The target is MESH1 (guanosine-3',5'-bis(diphosphate) 3'-pyrophosphohydrolase) from Neognathae.

Target sequence: MGSEAALLLEAADFAARKHKEQRRKDPEGTPFINHPIGVARILAHEAGVTDIVVLQAALLHDTVEDTDTTFSEIEERFGEEVRRVVEEVTDDKTLPKMERKRLQVEHAPGSSPRAKLVKLADKLYNLRDLNRCTPEGWSSERVQEYFRWAAQVVAGLRGTSPPLEEALQRLFEERGLAL

Starting minibinder: QEERNRAAIRALKRMRDAVDDEDDPPEALKEFLELLPEFDARAPTMPSEFREQYERIARFMLARVREAAEAAQ

Structure prediction before any mutation:
């Protein structure tokens, strides 16, 4: 057992090692680890989240999806509560992309409160990143479609975090979208 | 031995993501087919959680190979 700082550092260190070779899709190929750290930062600094399970889950949320990490490893190292949240926010990438997007919309309202926080922060991070720099090979139409889909997911997450929902609302309004 | 299982899973996920993101799918499918005999030989000795991941990814990739072959007719 360690301090909360030690718990966060253990999760960050684990995620950094697992994502070591992974890059974002921006033209510069930004190290992927910036994403889970940025999601955790949004939760802590913008949403005022102090729940250590949520913050750890944010740091780890792509490790099973994208790396050789298993849910058993998450549970052994970080506990059942963290594993449950990570499991709720992990896509099945063996399904077609359109099916995965549909399922995110469908499952959003039934997510646990902890998972809803991670999902909101994840969408906020990604939408800001799209506004900052268009991913390699994306058209403006593809970016707009991503915002439209994200708005559908976020609609199912309402009632979770006023600061995050307000930030997302502003991004959607800038794109002519209603929640 | 565990490290080899993990490396196999990482390679499979890289190829899956290339196909899913439409980042040169024919090359990713070709690489997958070249490595498939090694993956099949390793799968029986994988711990169950890794083996399940392998089987799901391989099924996805083989379906995409079949689709590509049918489109070429």
């Amino acid at each position: 057992m360690g301090s909360e700082a030690a718990l966060l550092l253990e999760a960050a260190d684990f995620a950094a090692r697992k994502h070591k070779e992974q890059r974002r899709k921006d033209p510069e190929g930004t190290p992927f680890i910036n994403h889970p750290i940025g999601v955790a930062r949004i939760l802590a600094h913008e949403a005022g989240v102090t729940d250590i399970v949520v913050l750890q889950a944010a740091l780890l949320h792509d490790t099973v999806e994208d790396t050789d990490t298993t849910f058993s490893e998450i549970e052994e190292r970080f506990g059942e509560e963290v594993r449950r949240v990570v499991e709720e926010v992990t896509d099945d990438k063996t399904l077609p992309k359109m099916e995965r997007k549909r399922l995110q919309v469908e499952h959003a309202p039934g997510s646990s409160p902890r998972a809803k926080l991670v999902k909101l922060a994840d969408k906020l991070y990604n939408l800001r990143d799209l506004n900052r720099c268009t991913p390699e090979g994306w058209s403006s139409e593809r970016v707009q479609e991503y915002f439209r889909w994200a708005a559908q997911v976020v609609a199912g997450l309402r009632g979770t975090s006023p600061p995050l929902e307000e930030a997302l609302q502003r991004l959607f309004e800038e794109r002519g979208l209603a929640l | 031995q565990e490290e080899r299982n993990r490396a196999a899973i990482r390679a499979l996920k890289r190829m899956r993501d290339a196909v899913d993101d439409e980042d040169d799918p024919p090359e990713a499918l070709k690489e997958f087919l070249e490595l498939l005999p090694e993956f099949d030989a390793r799968a029986p000795t994988m711990p169950s959680e890794f083996r399940e991941q392998y089987e799901r990814i391989a099924r996805f990739m083989l379906a995409r190979v079949r689709e590509a072959a049918e489109a070429a007719q």

All structures and outcomes here are computed, not measured, and real binding may differ.

The first trial is p.Ile57Val, in the binder's third helix, where isoleucine grazes the target's Thr94. With it in place, predicted binding is about the same as for the starting design, which remains the running best. Valine makes no steady contact, suggesting that the light touch matters little.

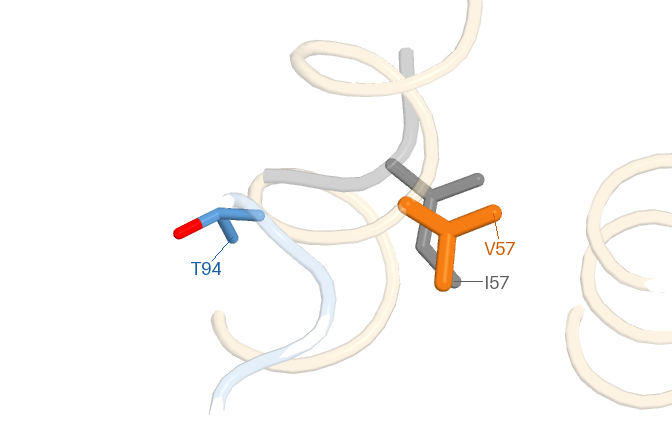
p.Ile57Val near Thr94, with the old side chain gray, the new one orange and target residues blue. The close-ups each come from a single predicted structure, whose polar contacts are dashed; a bond that most other predictions lack is treated as absent in the text.

Next is p.Arg10Ile/p.Arg16Asn/p.Arg56Lys. In the first helix, Arg10 forms a salt bridge with the target's Asp68, while Arg16 hydrogen-bonds to the target's Glu65 backbone and rests against its Lys93. Third-helix Arg56 engages the target's Asp92 and Thr94. After these mutations, the binder is predicted to bind far more loosely. No reliable complex emerges, perhaps because an acidic surface loses three arginine partners at once.

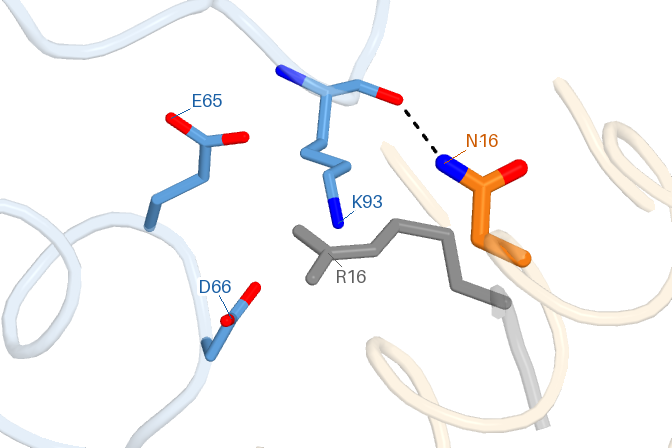
p.Arg16Asn with target Glu65, Asp66 and Lys93.

The trial p.Glu3Ala/p.Arg16Leu/p.Phe50Glu replaces Arg16, the non-contacting Glu3, and third-helix Phe50, which lies against the target's Thr70. For this variant, we'd expect binding to be much weaker than the running best's. Its placement is uncertain, but swapping an aromatic ring for a negative charge near the target's acidic loop is a plausible cause.

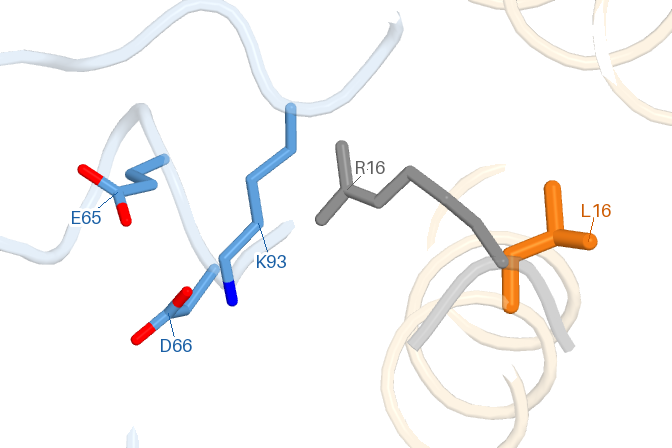
p.Arg16Leu overlaid on the earlier pose, with target Glu65, Asp66 and Lys93.

In p.Arg16Phe/p.Glu49Gln/p.Phe60Pro, two third-helix residues change alongside Arg16. Glu49 hydrogen-bonds to the target's Thr70, Phe71 and Ser72, and Phe60 leans on the target's Thr94. In silico, affinity declines sharply relative to the running best, with no convincing binding mode. Proline may disrupt the helix, though all three mutations could contribute.

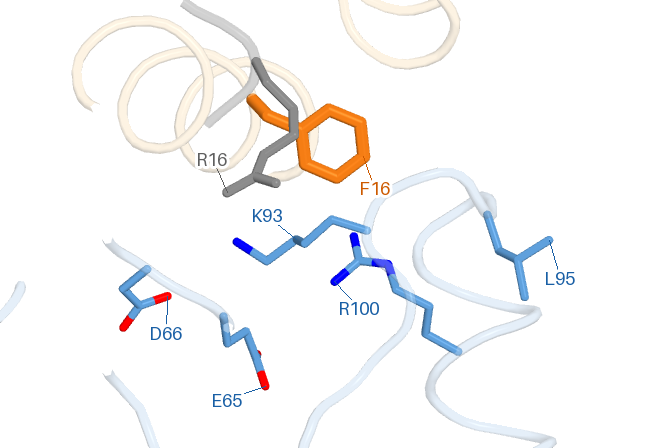
p.Arg16Phe with target Glu65, Asp66, Lys93, Leu95 and Arg100.

With p.Arg6Lys/p.Arg56Lys, both positions stay positive. First-helix Arg6 bridges to the target's Asp68 and Glu73, and Arg56 to its Asp92. With the lysines in place, predicted binding is weaker than for the running best. They still touch the target's Asp68 and Thr94, respectively, but the salt bridges and hydrogen bonds disappear. Arginine's reach and broad bonding head seem to matter at one or both sites.

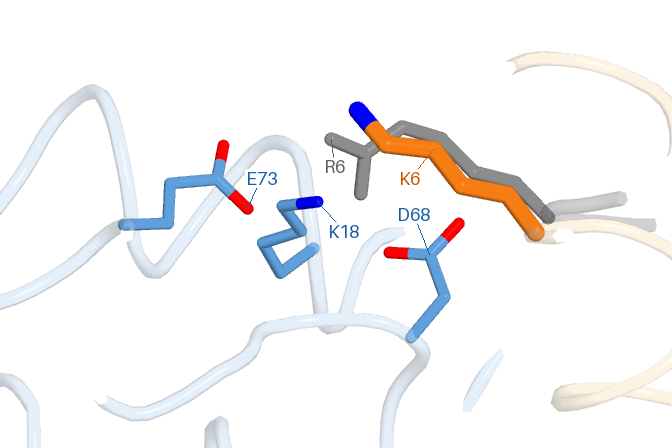
p.Arg6Lys with target Lys18, Asp68 and Glu73.

Now p.Ile57Tyr enlarges the residue that brushes the target's Thr94. After this mutation, the binder is predicted to bind more loosely. Tyrosine presses against the target's Lys93 and Thr94, and the binder's Arg16 switches its backbone hydrogen bond from the target's Glu65 to Lys93. Since valine is tolerated, the trouble may be bulk unsettling a neighbor.

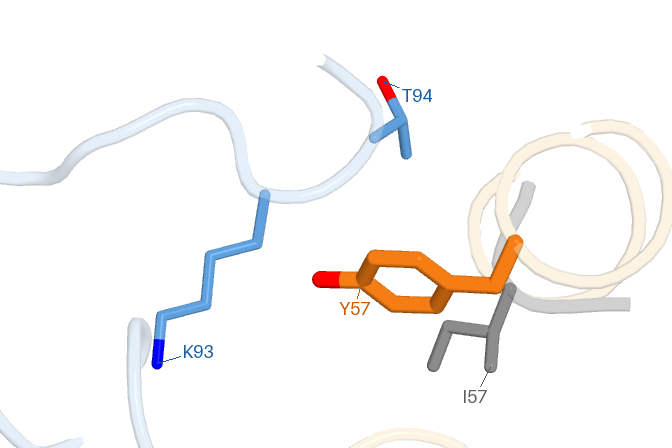
p.Ile57Tyr with target Lys93 and Thr94.

The trial p.Arg16Leu/p.Glu22Asp/p.Glu27His pairs a change at Arg16, between the target's Glu65 and Lys93, with two at non-contacting positions. We'd expect binding to be weaker than the running best's. Leucine still meets Lys93 but cannot hydrogen-bond to Glu65, a likely cost, and the binder's Glu49 and Phe60 lose contacts too. The complex persists, so Leu16 alone probably doesn't explain the earlier, larger drop.

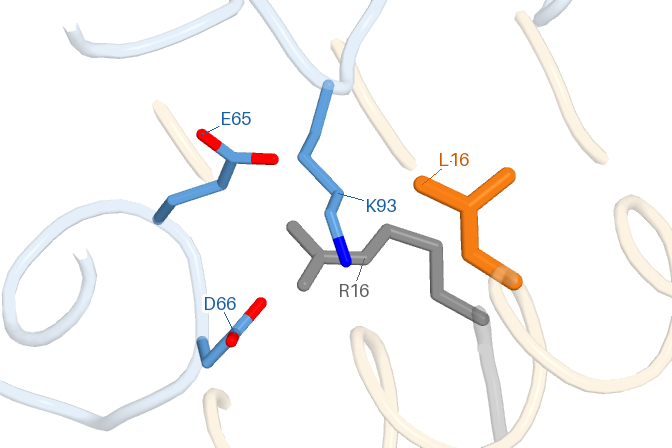
p.Arg16Leu with target Glu65, Asp66 and Lys93.

Next, p.Ile9Val/p.Arg16Lys shortens both Arg16 and first-helix Ile9, which sits against the target's Asp68. In silico, affinity declines relative to the running best. Valine loses that contact, and lysine leaves the target's Glu65 for its Lys93 and Leu95 backbones, close to its positive Arg100. Lost packing, charge repulsion or both could be responsible.

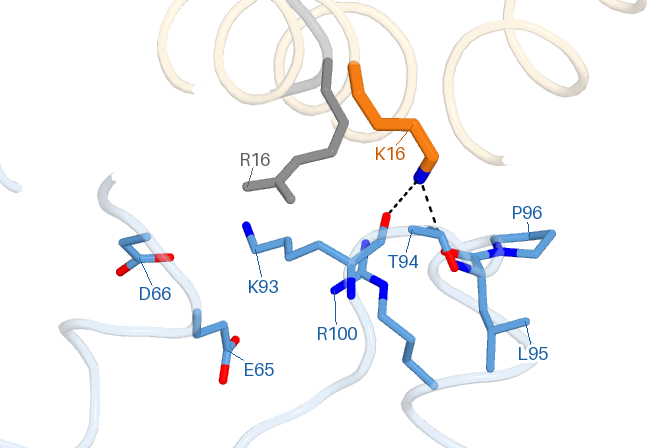
p.Arg16Lys with target Glu65, Asp66, Lys93 to Pro96, and Arg100.

In p.Asp20Glu/p.Ser48Asp/p.Arg59Met, only first-helix Asp20 starts with a target contact, a salt bridge to Arg100. With these mutations in place, predicted binding is weaker than for the running best. Glutamate keeps the bridge and adds contact with the target's Lys97, while the other two stay clear. The contacts don't explain the decline.

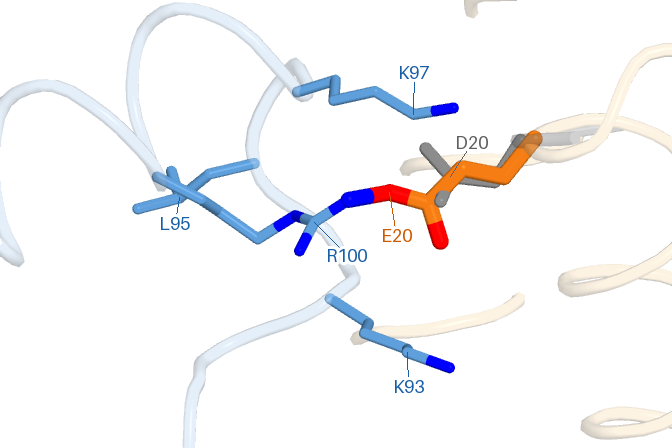
p.Asp20Glu with target Lys93, Leu95, Lys97 and Arg100.

The pair p.Glu49Tyr/p.Phe50Met alters the neighbors that hold the target's Thr70 to Ser72. After these mutations, the binder is expected to bind far more loosely and has no dependable placement. Glutamate is well suited to accepting hydrogen bonds from the backbone at the start of a target helix, a job tyrosine probably cannot take over. Losing the Phe50 ring may also hurt.

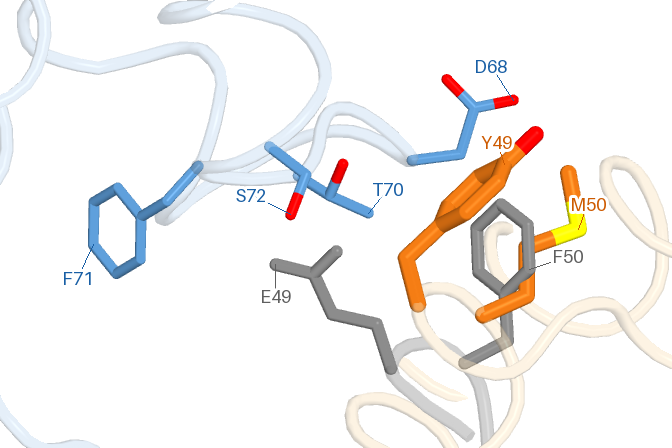
p.Glu49Tyr/p.Phe50Met with target Asp68, Thr70, Phe71 and Ser72.

Neither residue replaced in p.Pro26Glu/p.Ala63Arg, in the second and third helices respectively, has a steady target contact. For this variant, we'd expect binding to be stronger than the running best's, and both mutations carry forward. Arg63 reaches the target's Thr94 backbone, Glu26 makes no contact, and Glu49 loses its hydrogen bond to the target's Thr70. The new bond may help, but so might an effect of Glu26 on the fold.

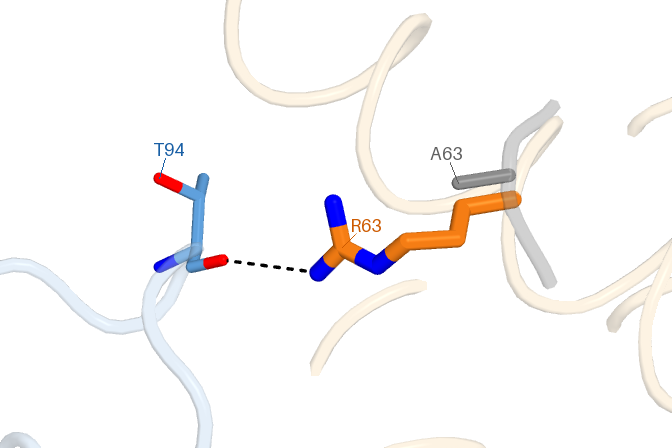
p.Ala63Arg with target Thr94.

On that design comes p.Asp20Gly/p.Glu27His/p.Ala58Arg. Asp20 now engages the target's Lys97 and Arg100, while the other two touch nothing on the target. In silico, affinity improves over the running best, and all three are kept. Glycine merely skims Lys97, and His27 and Arg58 add no contacts. The salt bridge appears dispensable. A less negative binder may suit this acidic site, though the contacts offer no explanation.

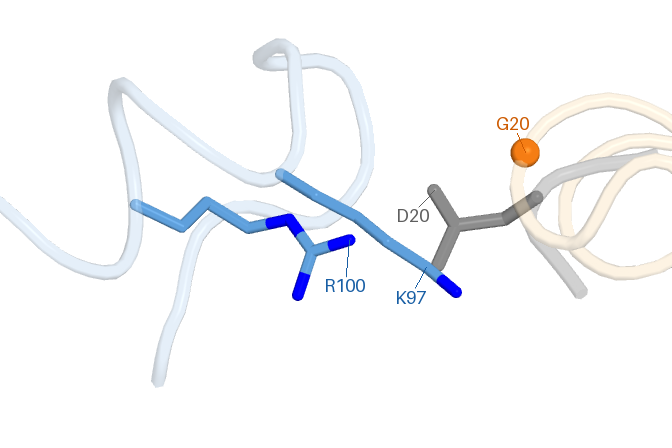
p.Asp20Gly with target Lys97 and Arg100.

The trial p.Asp21Gly/p.Phe60Arg removes first-helix Asp21's salt bridges to the target's Lys25 and Lys97, along with the ring against its Thr94. With these mutations in place, predicted binding is far weaker than for the running best, and no trustworthy complex forms. Either loss could matter, and consecutive glycines may also loosen the helix end.

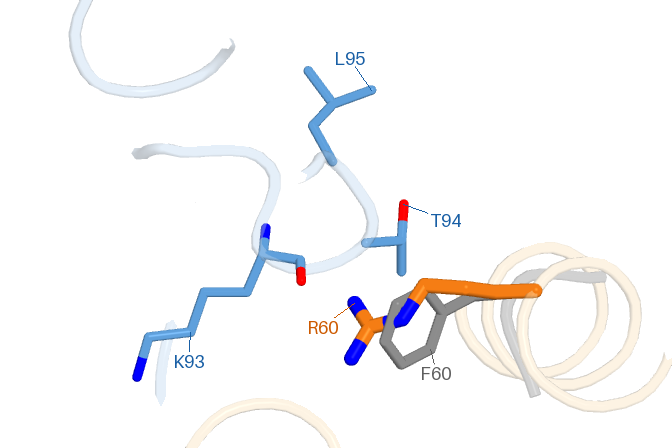
p.Phe60Arg overlaid on the earlier pose, with target Lys93, Thr94 and Leu95.

Next, p.Glu49Lys/p.Ile57Asn/p.Phe60Asn changes the glutamate bonded to the target's Phe71 and Ser72, plus two hydrophobic residues by its Thr94. After these mutations, the binder is predicted to bind much more loosely. The pose is unresolved, but lysine cannot accept glutamate's hydrogen bonds, and the asparagines probably weaken hydrophobic packing.

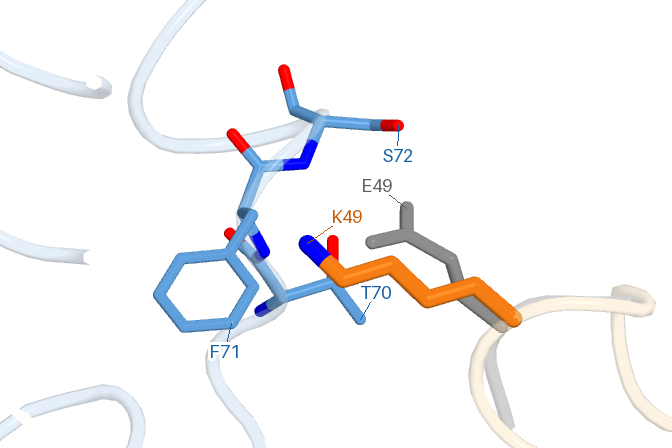
p.Glu49Lys overlaid on the earlier pose, with target Thr70, Phe71 and Ser72.

The mutation p.Pro47Asp falls in the loop before the binder's third helix, where proline has no steady target contact. We'd expect binding to be stronger than the running best's, so this becomes the new running best. Aspartate only brushes the target's Thr70, but Arg16 gains a salt bridge to the target's Glu65, and Lys13 and Phe50 settle against its Asp66 and Asp68. Arg6 loses its bridge to Asp68, and Arg63 its bond to Thr94. The benefit seems indirect, perhaps a small reseating of the helices.

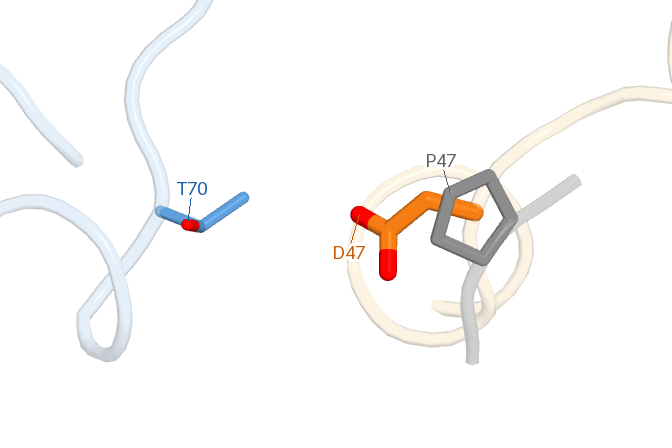
p.Pro47Asp with target Thr70.

In p.Lys13Glu/p.Gln53Val/p.Arg56Tyr, first-helix Lys13 starts out hydrogen-bonded to the target's Val64 and Thr67 backbones, and third-helix Gln53 to its Thr69 backbone. Arg56 by now only grazes the target's Asp92 and Thr94. In silico, affinity falls far below the running best's, with no credible pose. Glutamate would face repulsion from the target's Glu65 and Asp66, and valine cannot replace glutamine's hydrogen bond. These mutations are dropped.

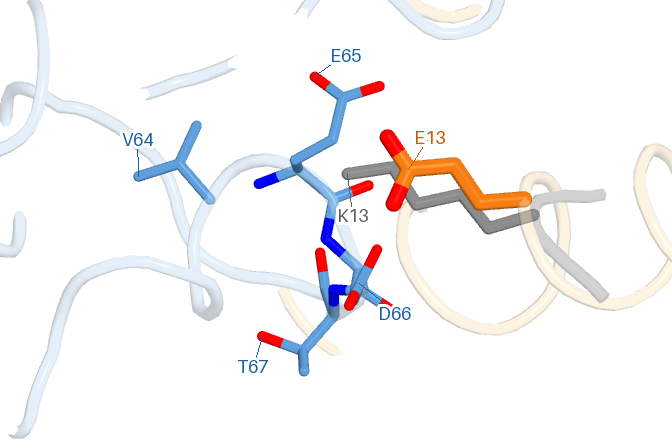
p.Lys13Glu overlaid on the earlier pose, with target Val64, Glu65, Asp66 and Thr67.

The overall best is p.Asp20Gly/p.Pro26Glu/p.Glu27His/p.Pro47Asp/p.Ala58Arg/p.Ala63Arg, which has a confidently modelled interface and is predicted to bind far better than the start.

Final minibinder: QEERNRAAIRALKRMRDAVGDEDDPEHALKEFLELLPEFDARAPTMDSEFREQYERIRRFMLRRVREAAEAAQ

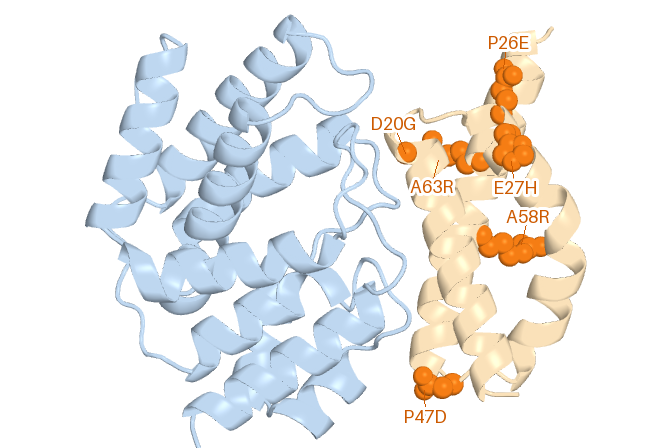
The final complex, with the target pale blue, the binder pale orange and mutated side chains as orange spheres.

The predictions favor a positive first helix facing the target's acidic Glu65 to Asp68 loop: arginines at binder positions 6, 10 and 16 and lysine at 13, supported by Ile9's packing. The binder's Asp17 and Asp21 complement the target's Lys93 and Lys25. On the third helix, they favor hydrogen-bonding Glu49 and Gln53 along the target's Thr69 to Ser72, with aromatic Phe50 and Phe60 against its Thr70 and Thr94. Most of these preferences are inferred from contacts and combined mutations, so their individual weights are uncertain.

The modelled outcomes argue against reversing interface charges, treating lysine as equivalent to arginine, putting proline mid-helix or crowding position 57. The predicted gains come from leaving the central contacts in place and changing their surroundings, most clearly with aspartate at 47.